Biochemist: The target is a bacterial uroporphyrinogen decarboxylase (URO-D) domain-containing protein, with the sequence MSPKDFDEFVMSYEPKLIDKVHSYGYLTIVHSRGKVNDFLEKFRDMGTDGLNVLEPPPMGDVILADAKKKIGKDICLIGNIEYSDLSACPNEEIEQKVKNCIKDAGENGGFILSPCSFCYEIPIPKKTSDNCITMIESCRKYGQYPLKF

The starting minibinder is QPDRPRALFIIEIDPDLDSEDREEQYEEMMRAFDQGLSPEELARVAERIQQRMRERNGPSDAGDVNVYRVEVQ

In silico complex, binder last:
């Protein structure tokens, strides 16, 4: 989707809906996969309260530290642990990825650590389940304020 | 009010996919707001739209055309 197409097909609708949601005292999260780096400031201008997925390379193009600098004062950033990493990486790598996410986006709050997608497999594979636990425990370990890096 | 329901609207935007159904879904949600529907009723509207899109588009990429989800707290 080009920036012009984004303006025509997204920005023409969603700011109005978000204003309506806010008028009722409710909140919004935009869920957007893929390569969204060129649209970060449009999401800010849209007025959404949160932005999820912030997909990193190679599937996306978001560098979390840069997104934090550009829009992190206006939008709660939510992400960006890949599900494929939860299914495939050693626990130690998951811990380091969580630590890096908090280092990159955790300053002054406004960050929710989250996987990029929900597991739809039933039952959840043991490796994925163990890595989800590691992710949660790592978030508790490194997410204590004041942050220490 | 302490007991007032809170709702969270999730807006699906996929810049890599062309969604021809966005305007239809947007207008249906805006009409629901204009009727003064409760958060629970808004959630049911969103679910009805989701079901219609699944039936219209089939199992392939049908889930990716859902624009709105409502989660009531």
């Amino acid at each position: 989707m080009s920036p012009k197409d984004f303006d025509e097909f997204v920005m023409s609708y969603e700011p109005k809906l978000i204003d309506k949601v806010h008028s009722y005292g409710y909140l919004t999260i935009v869920h957007s996969r893929g390569k969204v780096n060129d649209f970060l400031e449009k999401f800010r201008d849209m007025g959404t309260d949160g932005l999820n997925v912030l997909e990193p390379p190679p599937m996306g193009d978001v560098i979390l530290a840069d997104a934090k600098k550009k829009i992190g004062k206006d939008i709660c950033l939510i992400g960006n642990i890949e599900y494929s990493d939860l299914s495939a990486c050693p626990n130690e790598e998951i811990e380091q990825k969580v630590k890096n996410c908090i280092k990159d986006a955790g300053e002054n709050g406004g960050f929710i650590l989250s996987p990029c997608s929900f597991c739809y497999e039933i039952p959840i594979p043991k490796k994925t389940s163990d890595n989800c636990i590691t992710m949660i425990e790592s978030c508790r370990k490194y997410g204590q304020y004041p942050l220490k890096f | 009010q302490p007991d007032r329901p809170r709702a969270l609207f999730i807006i699906e935007i996929d810049p890599d996919l062309d969604s021809e159904d966005r305007e239809e879904q947007y207008e249906e949600m805006m009409r629901a707001f204009d009727q003064g529907l409760s958060p629970e009723e808004l959630a049911r509207v969103a679910e009805r739209i989701q079901q219609r899109m699944r039936e219209r588009n089939g199992p392939s990429d049908a889930g990716d055309v859902n624009v709105y989800r409502v989660e009531v707290q």

Structural biologist: Every structure and outcome here is computed, and none rests on a binding measurement.

Biochemist: What happens with I10V and I13L together?

Structural biologist: The pair is predicted to weaken binding. Binder position 10 only grazes the target either way. In the loop after the binder's first strand, Leu13 keeps the target's Val10 and Val30 but trades Phe6 and Met46 for Ser32 and Phe43. The binder's nearby Pro15 also loses its contacts, so the loop may sit less well, though neither swap is isolated.

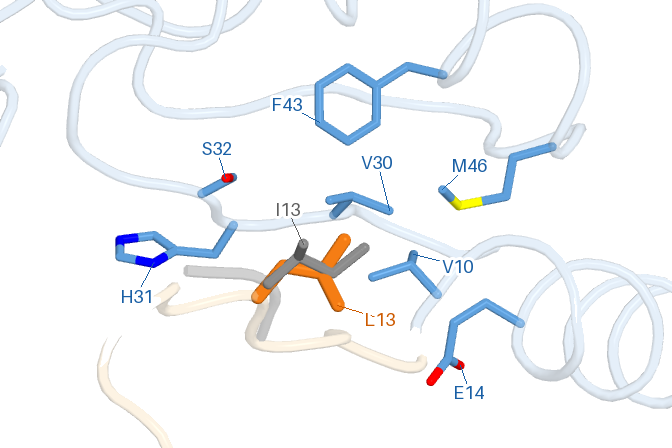
I13L near the target's Val10, Val30 and Phe43, with the old side chain gray, the new one orange and target residues blue. The close-ups each come from a single predicted structure, whose polar contacts are dashed; the discussion ignores those that don't recur across predictions.

Biochemist: And A7Q with F9M?

Structural biologist: The calculation strongly disfavors them and yields no reliable complex. Both original residues lie in the binder's first strand, whose backbone pairs with the target's strand at Leu27 and Ile29. The binder's Phe9 also rests against the target's Val21, Tyr26 and Thr28. Replacing that ring with a flexible chain could loosen the fit, but Gln7 may contribute too.

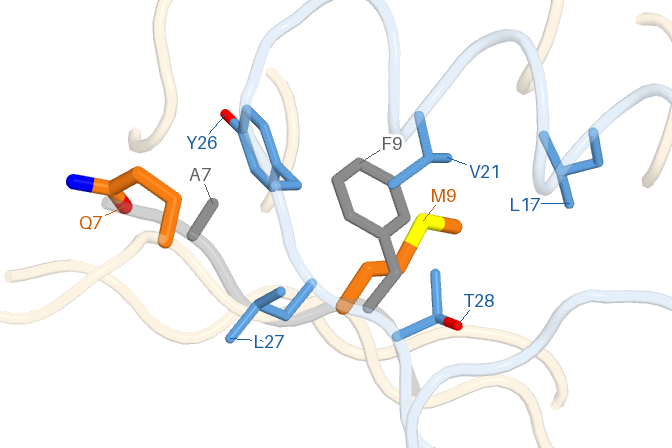
F9M and A7Q beside the target's Val21, Tyr26, Leu27 and Thr28.

Biochemist: What about I11L, on the same strand?

Structural biologist: It is predicted to bind more weakly. Leu11 retains the backbone hydrogen bonds and the packing against the target's Glu14, Ile18, Thr28 and Val30, even adding Leu17. The contacts don't explain the loss; isoleucine's branching next to the backbone may simply suit a strand better.

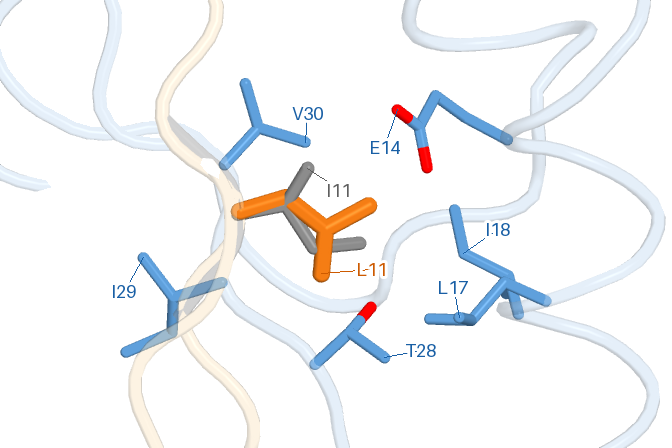
I11L among the target's Glu14, Leu17, Ile18, Thr28 and Val30.

Biochemist: How does F33M fare, in the binder's first helix?

Structural biologist: Binding is predicted to weaken sharply. Phe33 lies against the target's Lys20, Val21 and Tyr24, whereas Met33 meets Lys16 and Leu17. The binder's strand also loses contacts with the target's Thr28 and a hydrogen bond to His31, suggesting that the whole binder shifts.

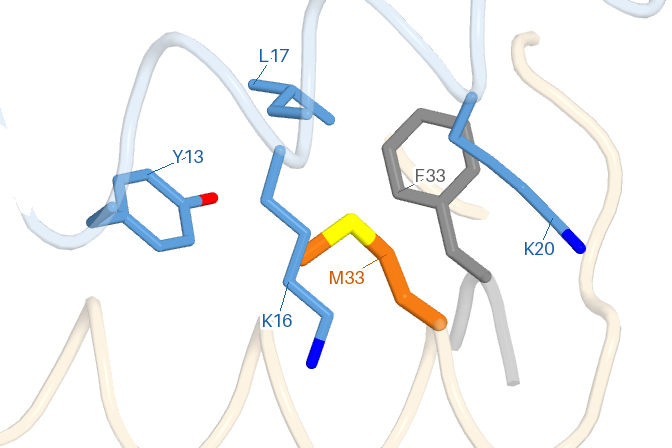
F33M near the target's Lys16, Leu17 and Lys20, with the old binder laid onto the new pose.

Biochemist: Suppose I13L is combined with F33P.

Structural biologist: That design is heavily disfavored by the calculation, with no trustworthy placement on the target. Proline lacks the amide hydrogen a helix needs, and it removes the ring that meets the target's Tyr24. That is a plausible cause, though the binder's loop changes as well.

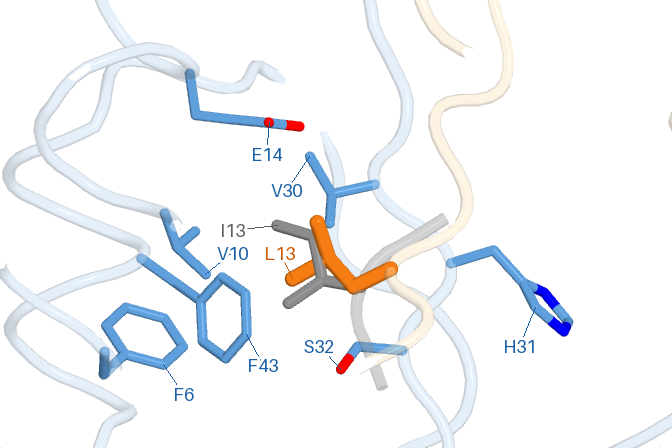
I13L with the target's Phe6, Val10, Val30 and Phe43.

Biochemist: What does P15F do?

Structural biologist: It is predicted to weaken binding. The new ring in the binder's loop keeps the target's Val36 and Phe39 and packs against Met1 and Phe6. However, the backbone hydrogen bond to Met1 disappears, and the binder's Ile13 loses the target's Phe6. Proline's rigidity may be worth more here than extra hydrophobic surface.

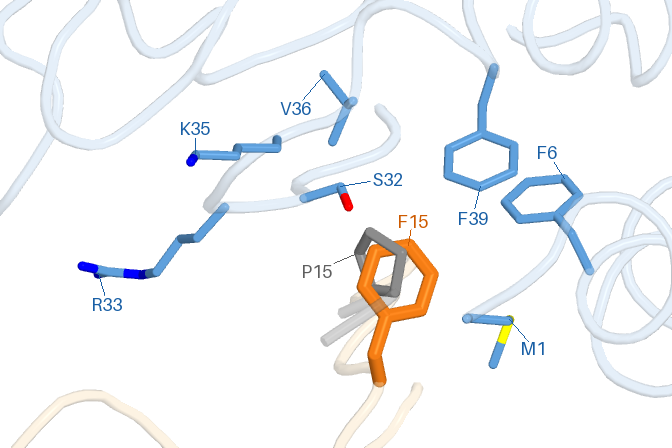
P15F beside the target's Met1, Phe6, Val36 and Phe39.

Biochemist: And R4K with R22E?

Structural biologist: Together they are predicted to bind much more weakly. The binder's Arg4 hardly reaches the target, and Lys4 makes no lasting contact. On the first helix, Glu22 still touches the target's Tyr13 but loses arginine's salt bridge to Glu14. Placing one acid near another is the likelier culprit.

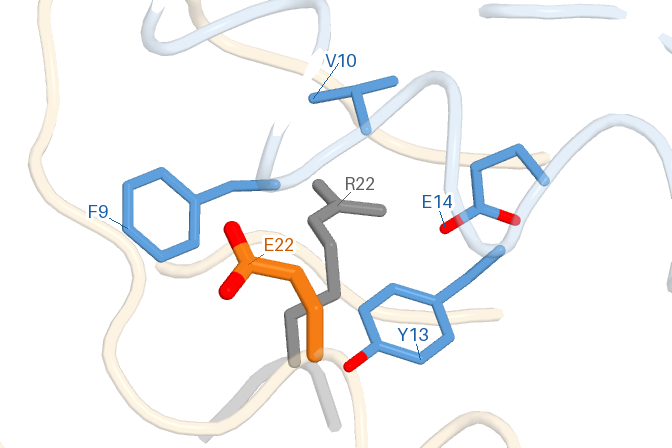
R22E near the target's Tyr13 and Glu14.

Biochemist: Where does I11M with E23V come out?

Structural biologist: The calculation puts it far behind the incumbent, still the starting design. Met11 keeps isoleucine's partners but lacks its branching. Val23, on the binder's helix, touches the target's Tyr13 but cannot hydrogen-bond to it as glutamate does, and the binder's Arg22 loses its packing there. Either swap could be responsible.

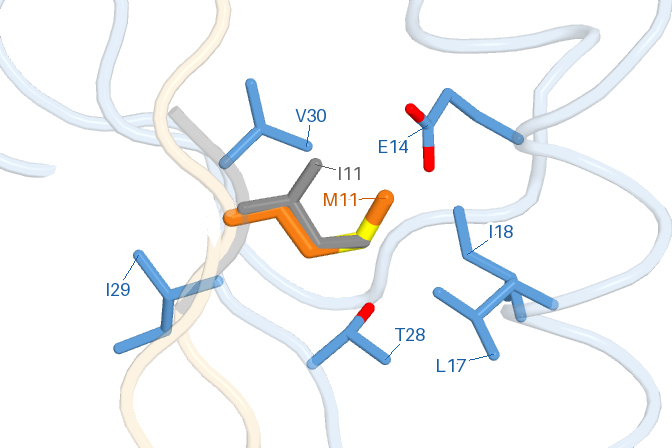
I11M among the target's Glu14, Ile18, Thr28 and Val30.

Biochemist: What of I13T plus F33Q?

Structural biologist: They are strongly disfavored, and the calculation finds no dependable binding arrangement. Both put polar groups where hydrophobic ones sat, one against the target's Phe6, Val10 and Val30, the other against Val21 and Tyr24. Those patches probably offer little in return for stripping water from polar atoms.

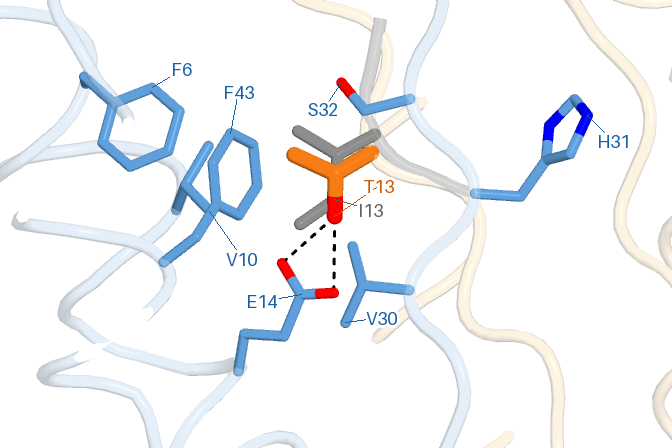
I13T near the target's Phe6, Val10 and Val30.

Biochemist: How about R22Q and Y26N?

Structural biologist: This pair is predicted to weaken binding greatly, leaving the complex uncertain. Glutamine cannot form a salt bridge with the target's Glu14. Asparagine is also much smaller than the binder's Tyr26, whose ring spans the target's Tyr13, Lys16 and Leu17, so both swaps plausibly loosen the helix's hold.

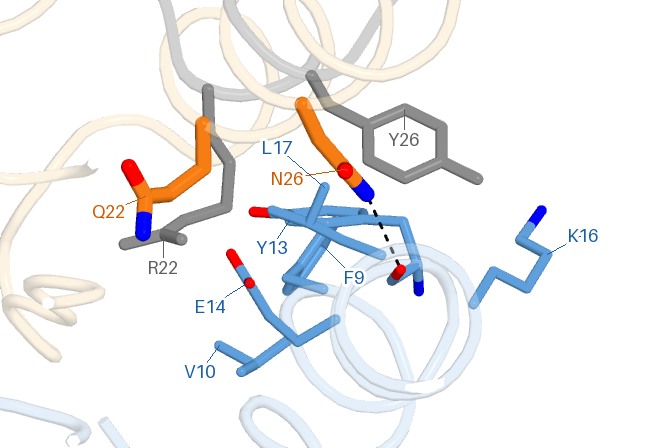
Y26N and R22Q facing the target's Tyr13, Glu14, Lys16 and Leu17.

Biochemist: And M30W, one turn along that helix?

Structural biologist: Weaker binding is predicted. Trp30 keeps methionine's contacts with the target's Leu17 and Lys20 and adds Lys16, while the binder's Phe33 gains neighbors too. Nothing lost accounts for the result, although a rigid indole may fit less comfortably than a pliable methionine.

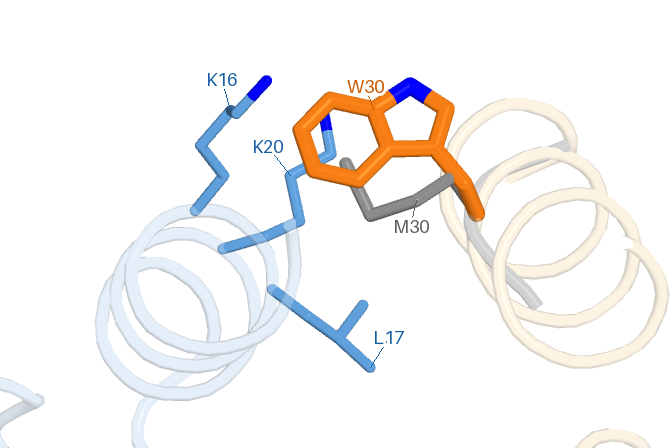
M30W against the target's Lys16, Leu17 and Lys20.

Biochemist: What comes of E12Y with P15W?

Structural biologist: The calculation disfavors them by a wide margin. On the binder's strand, Tyr12 still touches the target's His31 but loses glutamate's hydrogen bond. Trp15 packs on the target's Met1 and Phe6, giving up Val36, Phe39 and the backbone bond to Met1. The binder's Ile13 loses Phe6 and Met46, so another large ring may be crowding the loop.

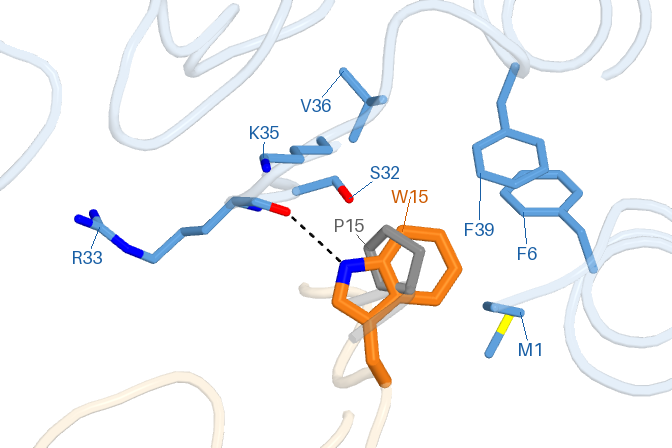
P15W near the target's Met1, Phe6, Val36 and Phe39.

Biochemist: And S19K with R54M?

Structural biologist: This design is predicted to bind more tightly and becomes the incumbent. Ser19, in the binder's first helix, has no steady partner, but the longer lysine reaches the target's Phe9 and can form a salt bridge with Glu8. The binder's Ile13 sheds some contacts even so. Position 54, in the second helix, stays off the interface, which points toward Lys19 without excluding an effect on the fold.

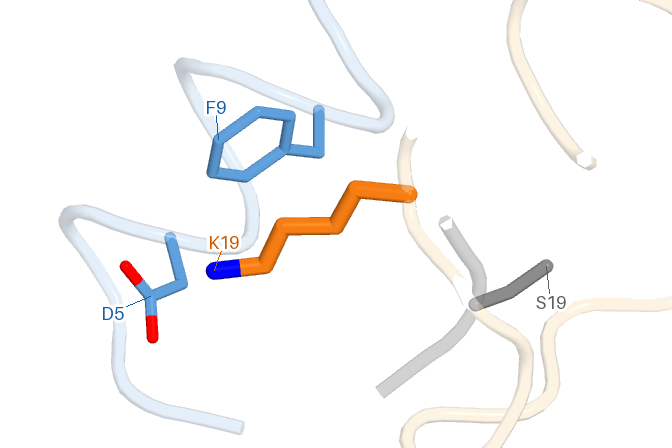
S19K beside the target's Asp5 and Phe9.

Biochemist: What does F33I do on that background?

Structural biologist: It is predicted to strengthen binding, so it is carried forward. Ile33 keeps the target's Lys20 and Tyr24, including the backbone hydrogen bond to Tyr24, and exchanges Val21 for Leu17. The binder's Met29 now reaches Leu17 too. A compact, branched side chain may let the helix settle closer while holding the Tyr24 contact that methionine loses.

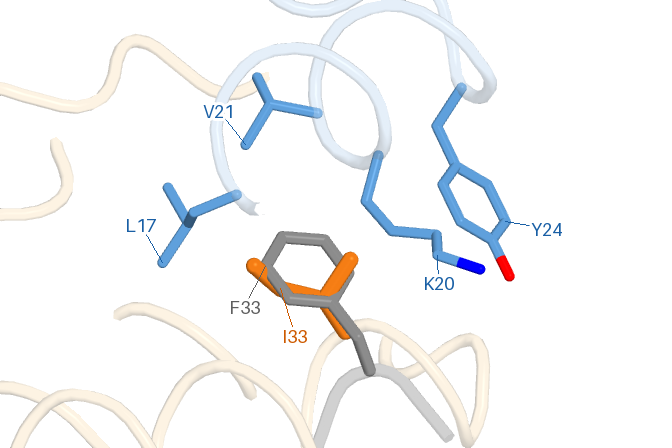
F33I among the target's Leu17, Lys20, Val21 and Tyr24.

Biochemist: How do A7L and M29W compare with that incumbent?

Structural biologist: They are strongly disfavored by the calculation, which cannot place the binder with confidence. The binder's Ala7 sits against the target's Tyr26, and its Met29 against Leu17. Both replacements are bulkier, so crowding at either site is a reasonable guess.

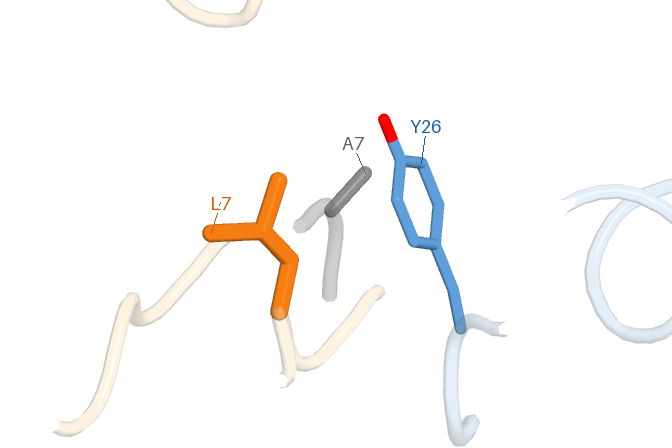
A7L next to the target's Tyr26.

Biochemist: And Y26H with A62P?

Structural biologist: Much weaker binding is predicted, although the contacts don't show why. The binder's His26 meets the target's Tyr13 and Leu17 just as tyrosine does, and loop position 62 stays away from the target. The smaller, more polar ring may cover Leu17 poorly, or proline may strain the binder.

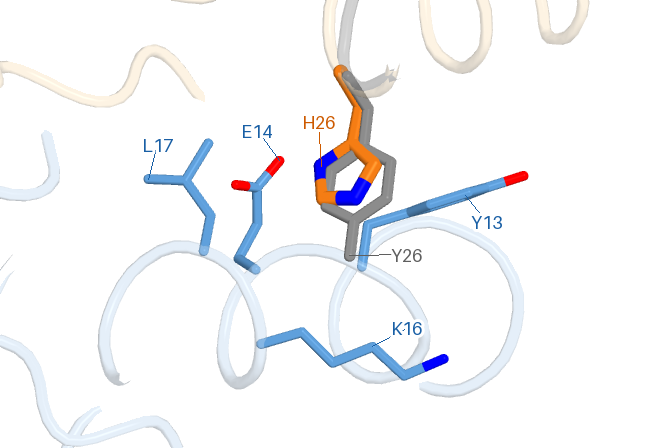
Y26H near the target's Tyr13 and Leu17.

Biochemist: What happens with L8I and E23K?

Structural biologist: The calculation favors this design, making it the incumbent. Ile8 keeps the target's Leu27 and Ile29 but leaves Thr28, and the binder's Ile10 now packs on Ile29. Lys23 touches the target's Tyr13 without the old hydrogen bond, and the binder's Lys19 loses its salt bridge. Isoleucine may steady the strand, and lysine may suit the acidic surface nearby, but their effects can't be separated.

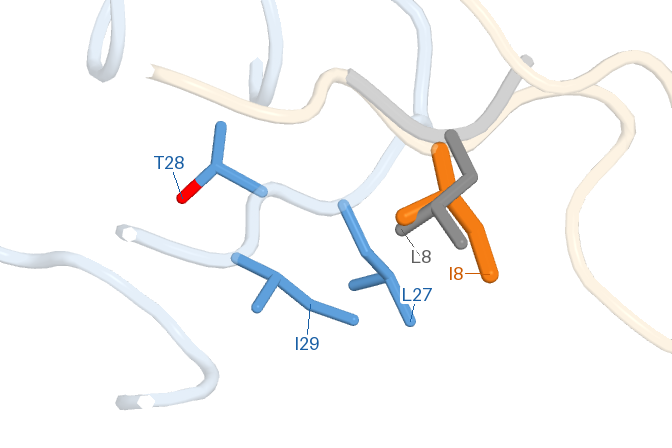
L8I against the target's Leu27, Thr28 and Ile29.

Biochemist: What about I10W?

Structural biologist: Predicted binding is essentially unchanged, so the incumbent keeps Ile10. Both side chains rest on the target's Ile29, and the larger ring finds no new partner. This strand position seems to have room for bulk without rewarding it.

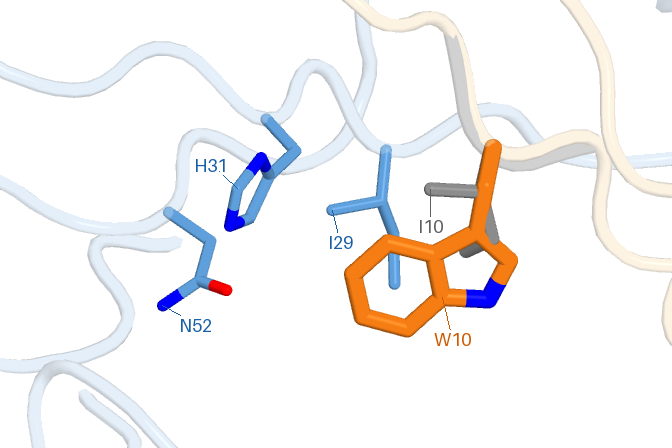
I10W near the target's Ile29, His31 and Asn52.

Biochemist: And A7R with D14S?

Structural biologist: They are predicted to weaken binding substantially. Arg7 retains alanine's contacts with the target's Tyr26 and Leu27, while loop residue 14 loses only a glancing touch on Met1. Between them, the binder's Ile11 loses the target's Glu14 and Thr28, and its Glu12 loses the hydrogen bond to His31. Either swap might be displacing the strand.

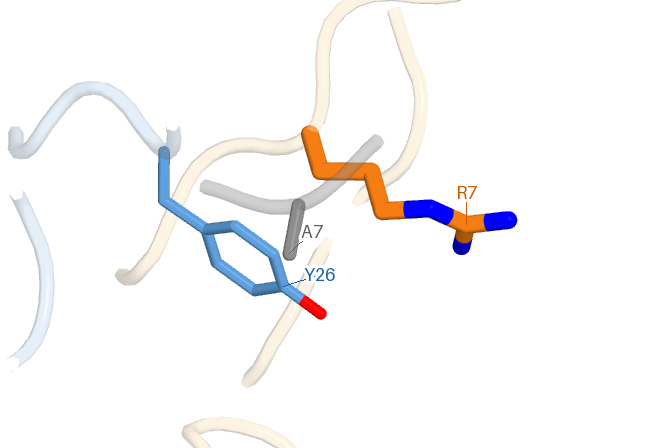
A7R beside the target's Tyr26.

Biochemist: Which design is best overall?

Structural biologist: The one carrying L8I, S19K, E23K, F33I and R54M. It is predicted to bind far more tightly than the start, with a confidently modelled interface, and its sequence is QPDRPRAIFIIEIDPDLDKEDRKEQYEEMMRAIDQGLSPEELARVAERIQQRMMERNGPSDAGDVNVYRVEVQ

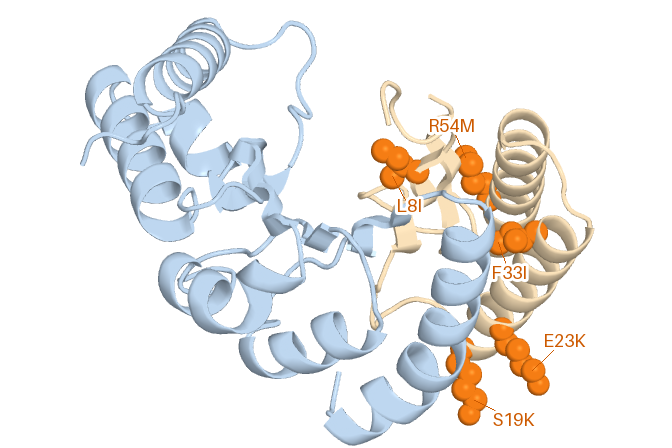
The final complex, with the target pale blue, the binder pale orange and side chains that differ from the start as orange spheres.

Biochemist: So what does this target want from a binder?

Structural biologist: The predictions favor a strand, binder residues 7 to 13, that pairs with the target's Leu27 to His31. It does best with small Ala7, hydrophobic Ile8 and Phe9, branched Ile11 and Ile13, and Glu12 hydrogen-bonding to the target's His31. Position 10 looks permissive, while the following loop prefers Pro15 to a large ring.

They also favor a helix lying along the target's helix. The binder's Lys19, Arg22 and Lys23 offer long, positive side chains near the target's Phe9 and Tyr13. Its Tyr26, Met29, Met30 and Ile33 cover the target's Leu17, with Ile33 reaching Tyr24 and Asp34 pairing with Lys20. From the second strand, the binder's Tyr68 hydrogen-bonds to the target's Glu14.

The clearest things to avoid in the binder are leucine at 11, phenylalanine at 15, tryptophan at 30 and methionine at 33, each disfavored alone. Bulk at 7 or 29, an acid at 22, and smaller polar residues at 13, 26 or 33 also look unfavorable, though that evidence comes only from paired swaps.